Researcher: The target is the putative regulatory protein Pmob_0099 from Petrotogaceae.

Target sequence: MYGLINIGFGNIVVGDRVIAIVSPTSQPLKRLKEIAEQQGKLLEVNHGRKTRAFIITDSGHVIASAIQPETITNRFLQNYYDIEKVLDKIRKEVL

Starting minibinder: QKYSPFARKAIRFLLEDAREVVKKAQEGLPVSDFYVEIKGPNGALFLHFYLSFSSGKVSVYSISANDSSDDPLETIEELLEEIDEEE

Backbone model:
């Protein structure tokens, strides 16, 4: 469980719906962006700054973010560990 | 059912391109640095692909296992097979 992830400028994604985080230079990204654009699902949340990552969701959205892909990944990991700590405490109290 | 039909297609796309990038790098052809992170097929943690030619290394690893692969082509092929087997 990853919870909610800030992807820049106060924009939030549901972490469990994210399927991939890619650098903007990835070759398959061109094709994925075209598919999303045709469906009205290409979103830009970079606010005119250089796009540093694309976030792909299981709903078919492709989201351009100004945050480095490694930074977004670290946010996922931090949320995962924080949530696991809470769940582990609950399990111990029940057992 | 670990992936939606869209997610399965998108992940296949990303893995197929990663395979071509790794092949070019292993042949000594110029490739750009390339970062892809993919959600695991069993709802596990993200699978992390990091490809870097500028360091003189090509490496692939999984975040869910905290592993690095000594054979990135084999890892990519295994993941492609797992995606196909869920159909």
């Amino acid at each position: 469980m990853y919870g909610l992830i800030n992807i820049g400028f106060g924009n939030i994604v549901v972490g469990d719906r994210v399927i991939a985080i890619v650098s903007p230079t990835s070759q398959p990204l061109k094709r994925l962006k075209e598919i999303a654009e045709q469906q009205g699902k290409l979103l830009e949340v970079n606010h005119g700054r250089k796009t540093r990552a694309f976030i792909i969701t299981d709903s078919g959205h492709v989201i351009a973010s100004a945050i480095q892909p490694e930074t977004i990944t670290n946010r996922f990991l931090q949320n995962y560990y924080d949530i696991e700590k809470v769940l582990d405490k609950i399990r111990k109290e029940v057992l | 059912q670990k992936y939606s039909p869209f997610a399965r297609k998108a992940i296949r796309f990303l893995l197929e391109d990663a395979r071509e990038v790794v092949k070019k790098a292993q042949e000594g052809l110029p490739v750009s640095d390339f970062y892809v992170e993919i959600k695991g097929p069993n709802g596990a943690l993200f699978l992390h692909f990091y490809l870097s030619f500028s360091s003189g290394k090509v490496s692939v690893y999984s975040i869910s296992a905290n592993d690095s692969s000594d054979d990135p082509l084999e890892t990519i092929e295994e993941l492609l097979e797992e995606i196909d087997e869920e159909e």

Modeller: All structures and binding effects here are computed, not measured.

Researcher: The first variant makes the swaps L14F, in the binder's first helix, and I63L, in a loop. The start has no reliable pose, so the old contacts are unknown. Would dropping this variant mean missing a better binder?

Modeller: No, drop it; predicted binding declines. It doesn't dock convincingly either, so no contacts explain why.

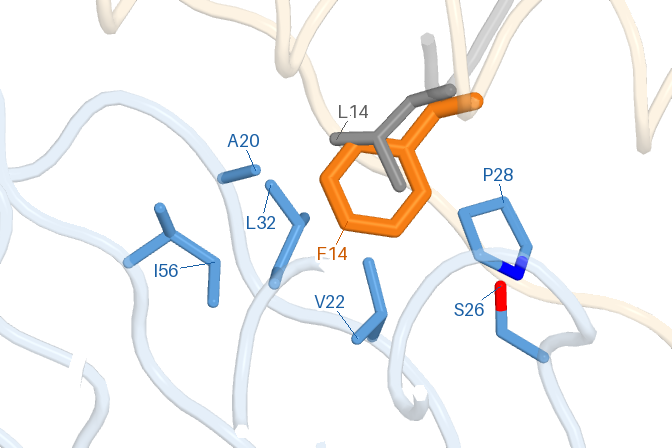
L14F, with the old side chain gray, the new one orange, and target residues including Val22, Pro28 and Leu32 blue. Dashes in these pictures mark polar contacts in a single prediction; a bond that most other predictions lack is treated as absent in the text.

Researcher: Is F13R with L14M, both in that helix, an improvement or a regression over the running best?

Modeller: A predicted regression. The binder's placement stays uncertain, and so does the cause.

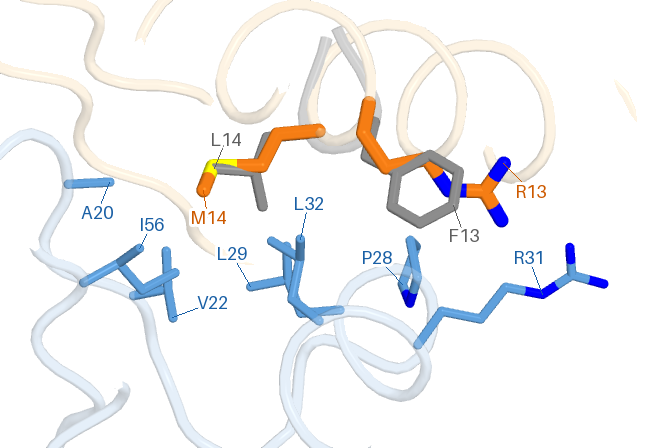
L14M and F13R with target Val22, Pro28, Arg31 and Leu32.

Researcher: Can F13R with F46Y, which adds a hydroxyl on the second strand, be regarded as beneficial?

Modeller: No, the pair is modelled as detrimental, again without a trustworthy interface to interpret.

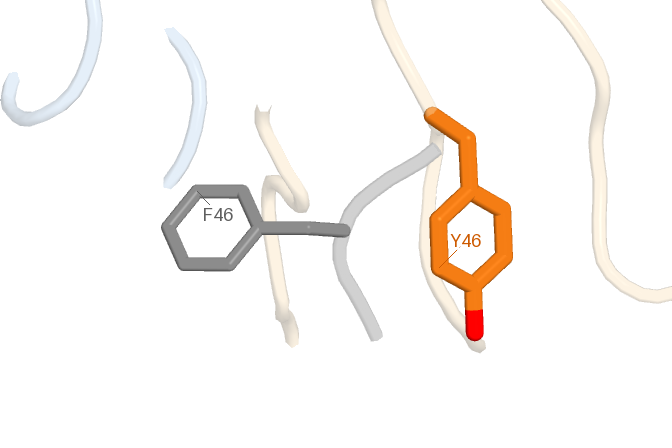
F46Y, with the old binder laid onto the new pose and no target residue near enough to draw.

Researcher: Take F13D and L14F in the helix, with F34L and F46A on the first and second strands. Is that a poorer binder than the running best?

Modeller: Yes, it is predicted to be poorer. No clear pose emerges, and no single swap can be blamed.

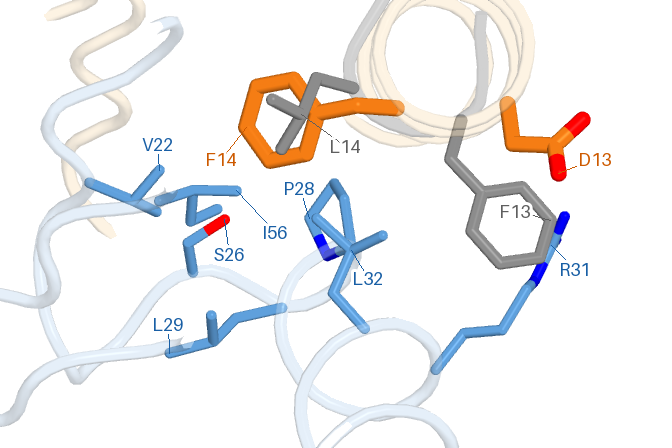
L14F and F13D with target Val22, Pro28 and Arg31.

Researcher: Is F13D likely to hurt the interaction when combined with E37L on the first strand and the loop swaps A44M and I63L?

Modeller: No, it is predicted to help, and this becomes the running best. A defined pose appears. Binder Leu37 makes a backbone hydrogen bond with target Ile21 and packs against Ile21, Thr73 and Phe76. Binder Asp13 rests on target Pro28 and forms a salt bridge with Arg31. Binder Leu63 meets target Leu77, while Met44 grazes target Tyr2. Leucine plausibly suits its largely nonpolar patch better than glutamate, whose charge is costly to bury, but the four swaps share the credit.

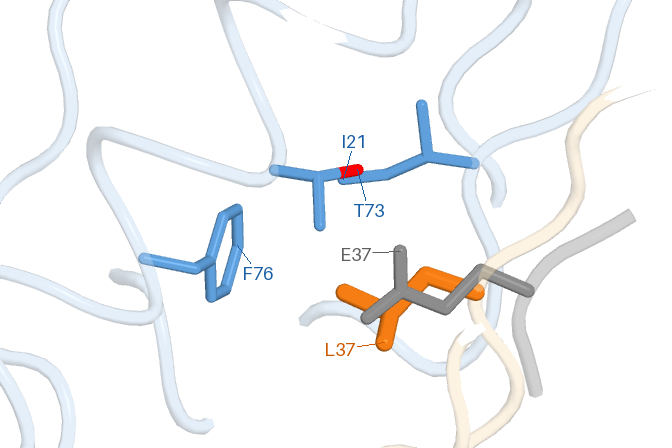
E37L with target Ile21, Thr73 and Phe76.

Researcher: Next come L14A, Y35F, F46M and A65P. Leu14 touches target Val22 and Pro28. Tyr35 pairs backbones with target Ser23, lies against Pro69, Glu70 and Thr73, and hydrogen-bonds to Thr73. Phe46 touches target Tyr2 and Phe76, while loop residue Ala65 has no lasting contact. Would skipping this variant lose a better binder?

Modeller: No, predicted binding falls sharply, and the pose becomes unreliable. Shrinking Leu14 may leave a cavity and proline may strain the loop, though neither effect is isolated.

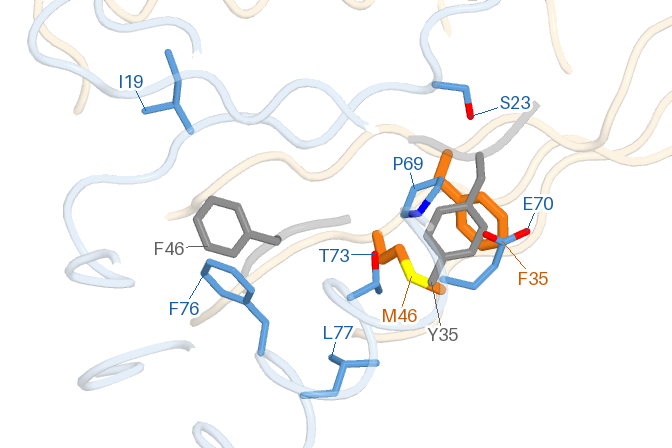
Y35F and F46M with target Pro69, Glu70, Thr73 and Phe76.

Researcher: Consider A7Q, L14I, D17P and L45S. In the helix, Ala7 touches target Ile19 and Asp58, Leu14 target Val22 and Pro28, and Asp17 target Gln27 and Pro28. Loop residue Leu45 has no stable partner. Improvement or regression?

Modeller: A computed regression. Ile14 meets target Leu32 instead, Gln7 keeps only target Ile19, and Pro17 only target Pro28. Despite some new contacts elsewhere, binder Phe6 leaves target Leu32 and Ile56. Proline lacks the backbone hydrogen a helix uses, so it may disturb how this helix sits.

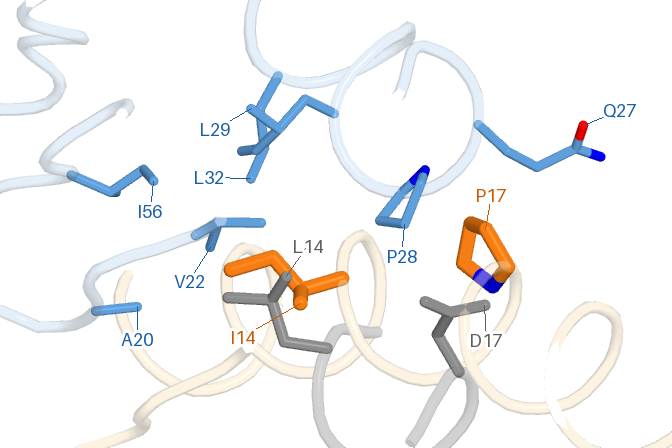
L14I and D17P with target Val22, Gln27, Pro28 and Leu32.

Researcher: Binder Phe6 nestles against target Leu32, Ile56 and Gly60, and Lys9 lies against the like-charged target Arg31. Can F6Y with K9E be considered beneficial?

Modeller: No, it is predicted to be inconsequential, so neither swap is kept. Glu9 forms a salt bridge with target Arg31, and Tyr6 adds target Ile19. However, binder Val36 loses target Val22 and Phe46 loses target Phe76, which may cancel the gains.

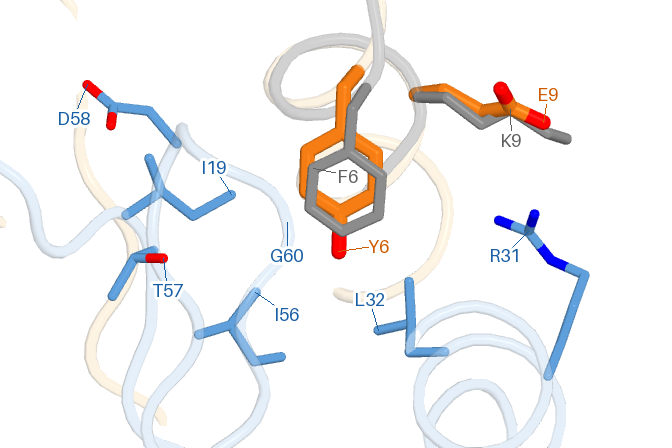
F6Y and K9E with target Ile19, Arg31, Leu32 and Ile56.

Researcher: L14M changes the leucine on target Val22 and Pro28, and L37E returns glutamate to the site on target Ile21, Thr73 and Phe76. Is this a poorer binder?

Modeller: Yes, far poorer in the prediction, with no dependable pose. That fits position 37 needing a nonpolar side chain, although Met14 may contribute.

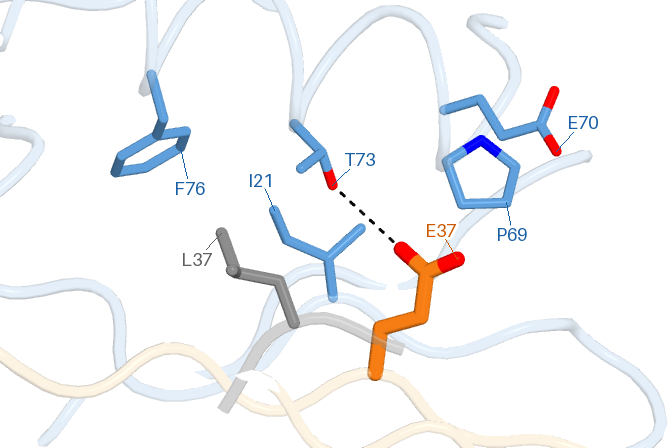
L37E with target Ile21, Thr73 and Phe76.

Researcher: Are Y35E and K39T likely to hurt? Tyr35 covers target Pro69, Glu70 and Thr73, while Lys39, on the same strand, leans on target Ile19 and pairs with its backbone.

Modeller: Yes, they are expected to hurt, and the docking becomes uncertain. Glutamate removes a ring and could repel target Glu70, while threonine offers less reach than lysine. Either might matter.

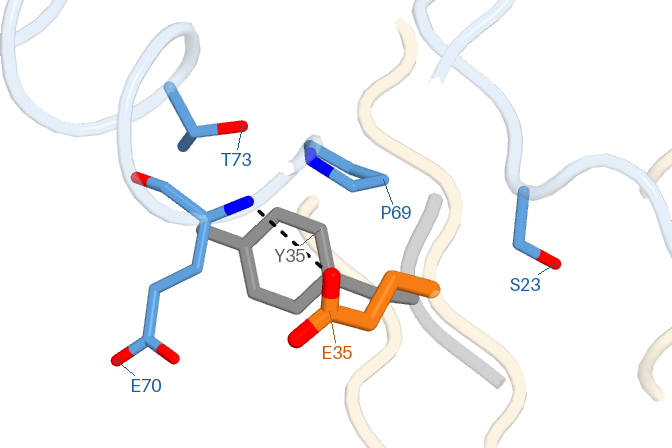
Y35E with target Ser23, Pro69, Glu70 and Thr73.

Researcher: Y35F with L37I alters the tyrosine bonded to target Thr73 and the leucine on target Ile21, Thr73 and Phe76. Would leaving it out mean missing a better binder?

Modeller: No, predicted binding is about the same, and the running best stays. Both backbone pairings survive. Phe35 keeps the packing without the hydrogen bond to target Thr73, and Ile37 no longer reaches target Phe76. This suggests that the ring at 35 matters more than its hydroxyl.

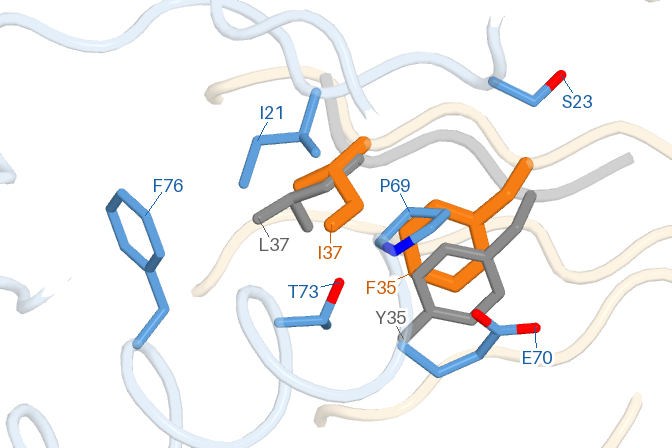
Y35F and L37I with target Ile21, Pro69, Thr73 and Phe76.

Researcher: Binder Ile11, in the helix, touches target Ile19, and Phe46 touches target Tyr2 and Phe76. Is I11F with F46L an improvement or a regression?

Modeller: A regression, as modelled. Phe11 still meets target Ile19, but Leu46 has no consistent contact, and Asp13 loses its salt bridge to target Arg31. Those losses may outweigh new contacts with target Ser26 and Gln27.

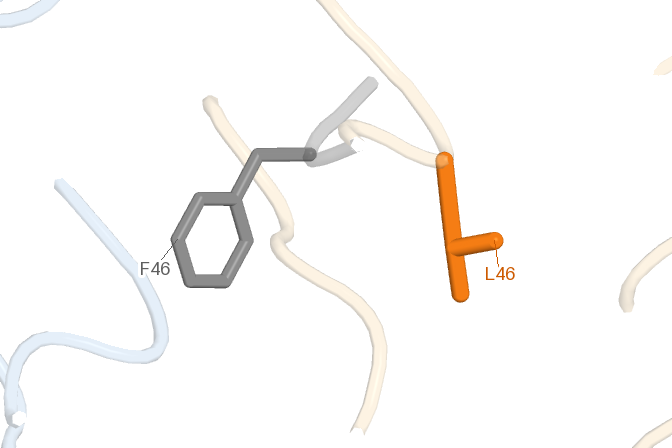
F46L, with the old binder overlaid on the new pose and no target residue close enough to show.

Researcher: Now take F6K, A10Q, F34W and L37V. Phe6 sits on target Leu32, Ile56 and Gly60, and Ala10 on that same Leu32. Phe34 brushes target Ser23, and Leu37 covers target Ile21, Thr73 and Phe76. Is the set beneficial?

Modeller: No, it is predicted to be strongly detrimental, with no settled pose. Lysine and glutamine probably suit the greasy surface around target Leu32 poorly, but the strand swaps could also be responsible.

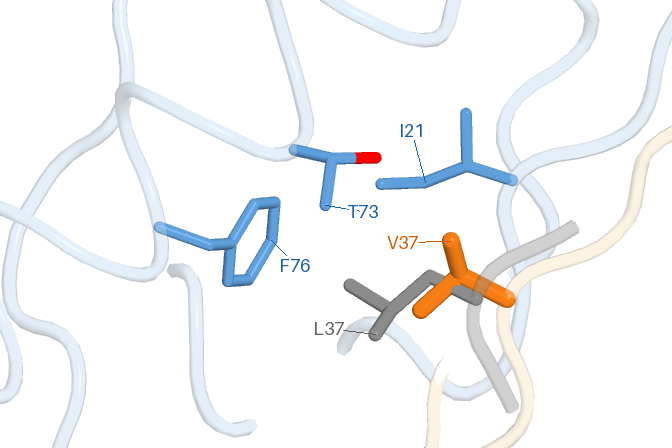
L37V with target Ile21, Thr73 and Phe76.

Researcher: Do S4A, K9Y, F34K and Y35Q make a poorer binder? Loop residue Ser4 hydrogen-bonds to the backbone of target Asp58, Lys9 meets target Arg31, Phe34 skims target Ser23, and Tyr35 spans target Pro69, Glu70 and Thr73.

Modeller: Yes, predicted binding is much poorer, and the binder can't be placed reliably. Losing the ring at 35 is again a plausible cause, as is losing the serine's hydrogen bond.

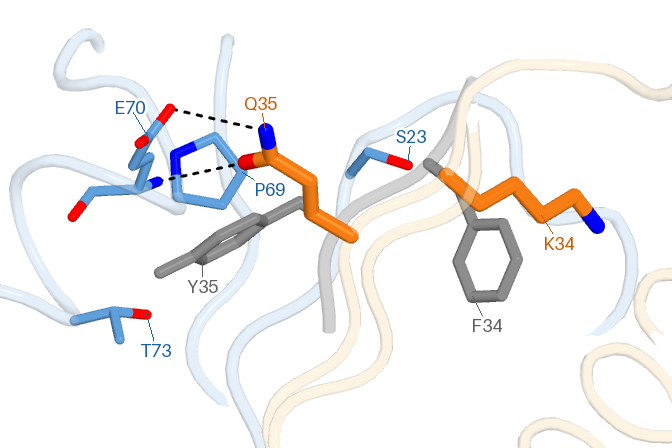
Y35Q and F34K with target Ser23, Pro69, Glu70 and Thr73.

Researcher: Asp13 touches target Pro28 and pairs with Arg31, while Leu14 rests on target Val22 and Pro28. Is D13N with L14E likely to hurt?

Modeller: Yes, it is expected to hurt badly, leaving no credible pose. Asparagine cannot form the salt bridge, and glutamate would put a charge against nonpolar side chains, so both may contribute.

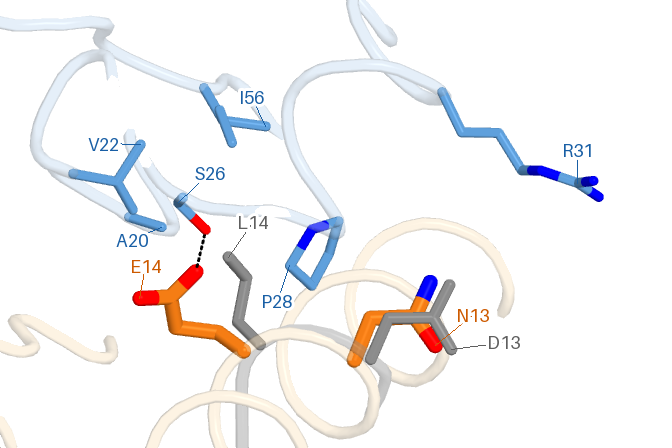
L14E and D13N with target Val22, Pro28 and Arg31.

Researcher: On the first strand, Phe34 only grazes target Ser23, and Val36 touches target Val22. Would dropping F34L with V36I mean missing a better binder?

Modeller: Yes, keep it; predicted binding improves, making this the running best. Leu34 packs against target Ser26, and Ile36 stays on target Val22. Binder Phe6 gains target Ile19 and Asp17 bonds to the backbone of target Gln27, though Leu37 and Phe46 both lose target Phe76. The pair may fit this edge of the target more snugly.

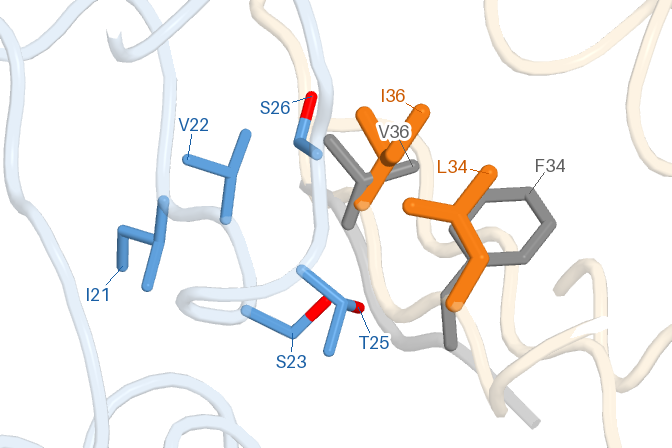
V36I and F34L with target Val22, Ser23 and Ser26.

Researcher: Asp17 now has that hydrogen bond and touches target Gln27 and Pro28, while Leu45 still lacks a steady partner. Is D17E with L45V an improvement or a regression?

Modeller: A predicted improvement, and both swaps join the running best. Glu17 keeps the bond to target Gln27, adds one to Ser26, and packs against Ser26 and Pro28. Val45 just brushes target Leu77. The pose shifts, with binder Lys39 trading its packing against target Ile19 for Val18 and Phe76. Glutamate's extra reach may explain the gain, but it isn't tested alone.

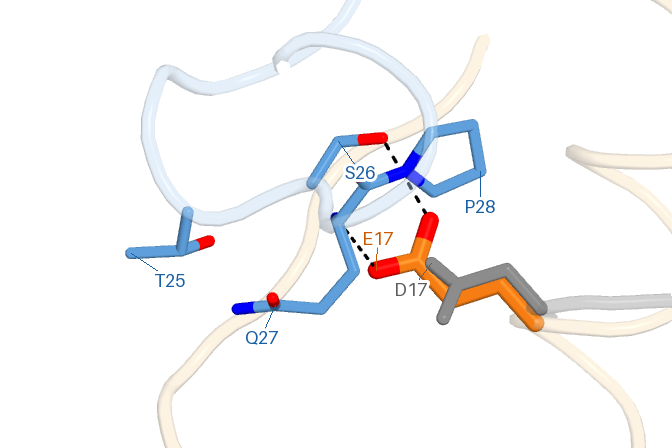
D17E with target Ser26, Gln27 and Pro28, the old binder laid onto the new pose.

Researcher: Ala7 touches target Ile19. Lys39 lies on target Val18 and Phe76 and bonds to the backbones of Asp16 and Ile19. Can A7S with K39R be regarded as beneficial?

Modeller: No, it is computed to be very detrimental. Ser7 still meets target Ile19. Arg39 keeps the backbone bonds, adds one to target Val18, and packs against target Tyr2 and Ile19 instead. The pose moves, separating binder Lys9 from target Arg31 and binder Ser32 from target Thr25. Bulkier arginine or polar serine may unseat the binder, though the contacts don't fully explain so large a drop.

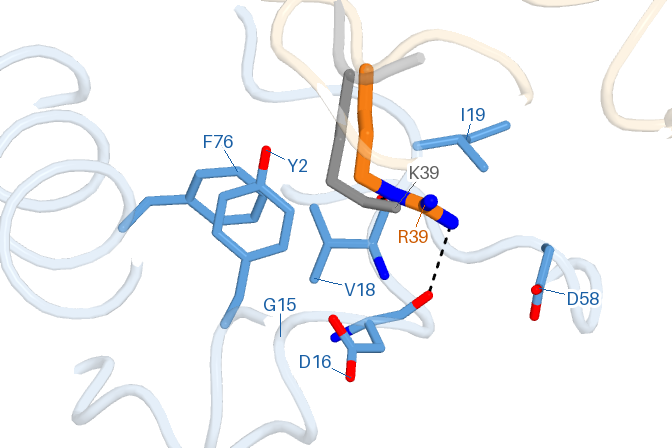
K39R with target Tyr2, Asp16, Val18, Ile19 and Phe76.

Researcher: Which design is best overall?

Modeller: The one carrying F13D, D17E, F34L, V36I, E37L, A44M, L45V and I63L. It is predicted to bind far better than the start, with a confidently modelled interface.

Final sequence: QKYSPFARKAIRDLLEEAREVVKKAQEGLPVSDLYILIKGPNGMVFLHFYLSFSSGKVSVYSLSANDSSDDPLETIEELLEEIDEEE

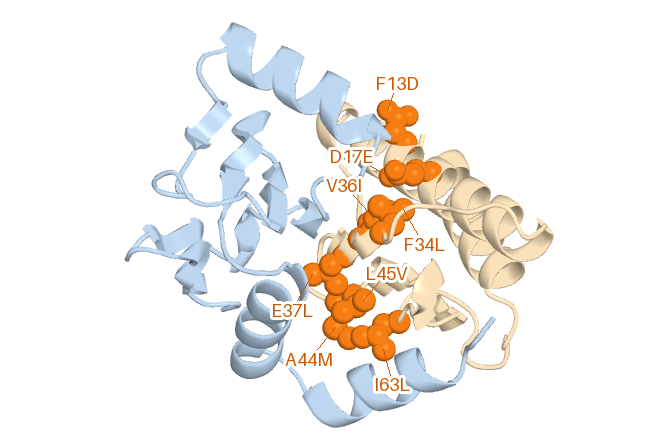
The final complex, with the target pale blue, the binder pale orange and side chains that differ from the start as orange spheres.

Researcher: What does this target want from a binder?

Modeller: The predictions favor a strand whose positions 35, 37 and 39 pair with the backbone of target Ser23, Ile21 and Ile19. They prefer an aromatic ring at 35, leucine or isoleucine at 37 and lysine at 39, supported by Leu34 and Ile36.

Alongside it, they favor a helix with a ring at 6, alanines at 7 and 10, Ile11 and Leu14, covering the target's nonpolar Ile19, Val22, Pro28, Leu32 and Ile56. Binder Asp13 adds a salt bridge to target Arg31, and Glu17 adds hydrogen bonds to target Ser26 and Gln27.

They argue against charges at binder positions 6, 14 and 37, losing the ring at 35 or 46, proline in the helix, and Ser7 together with Arg39. Because every variant combines swaps, each preference for a single position remains an inference.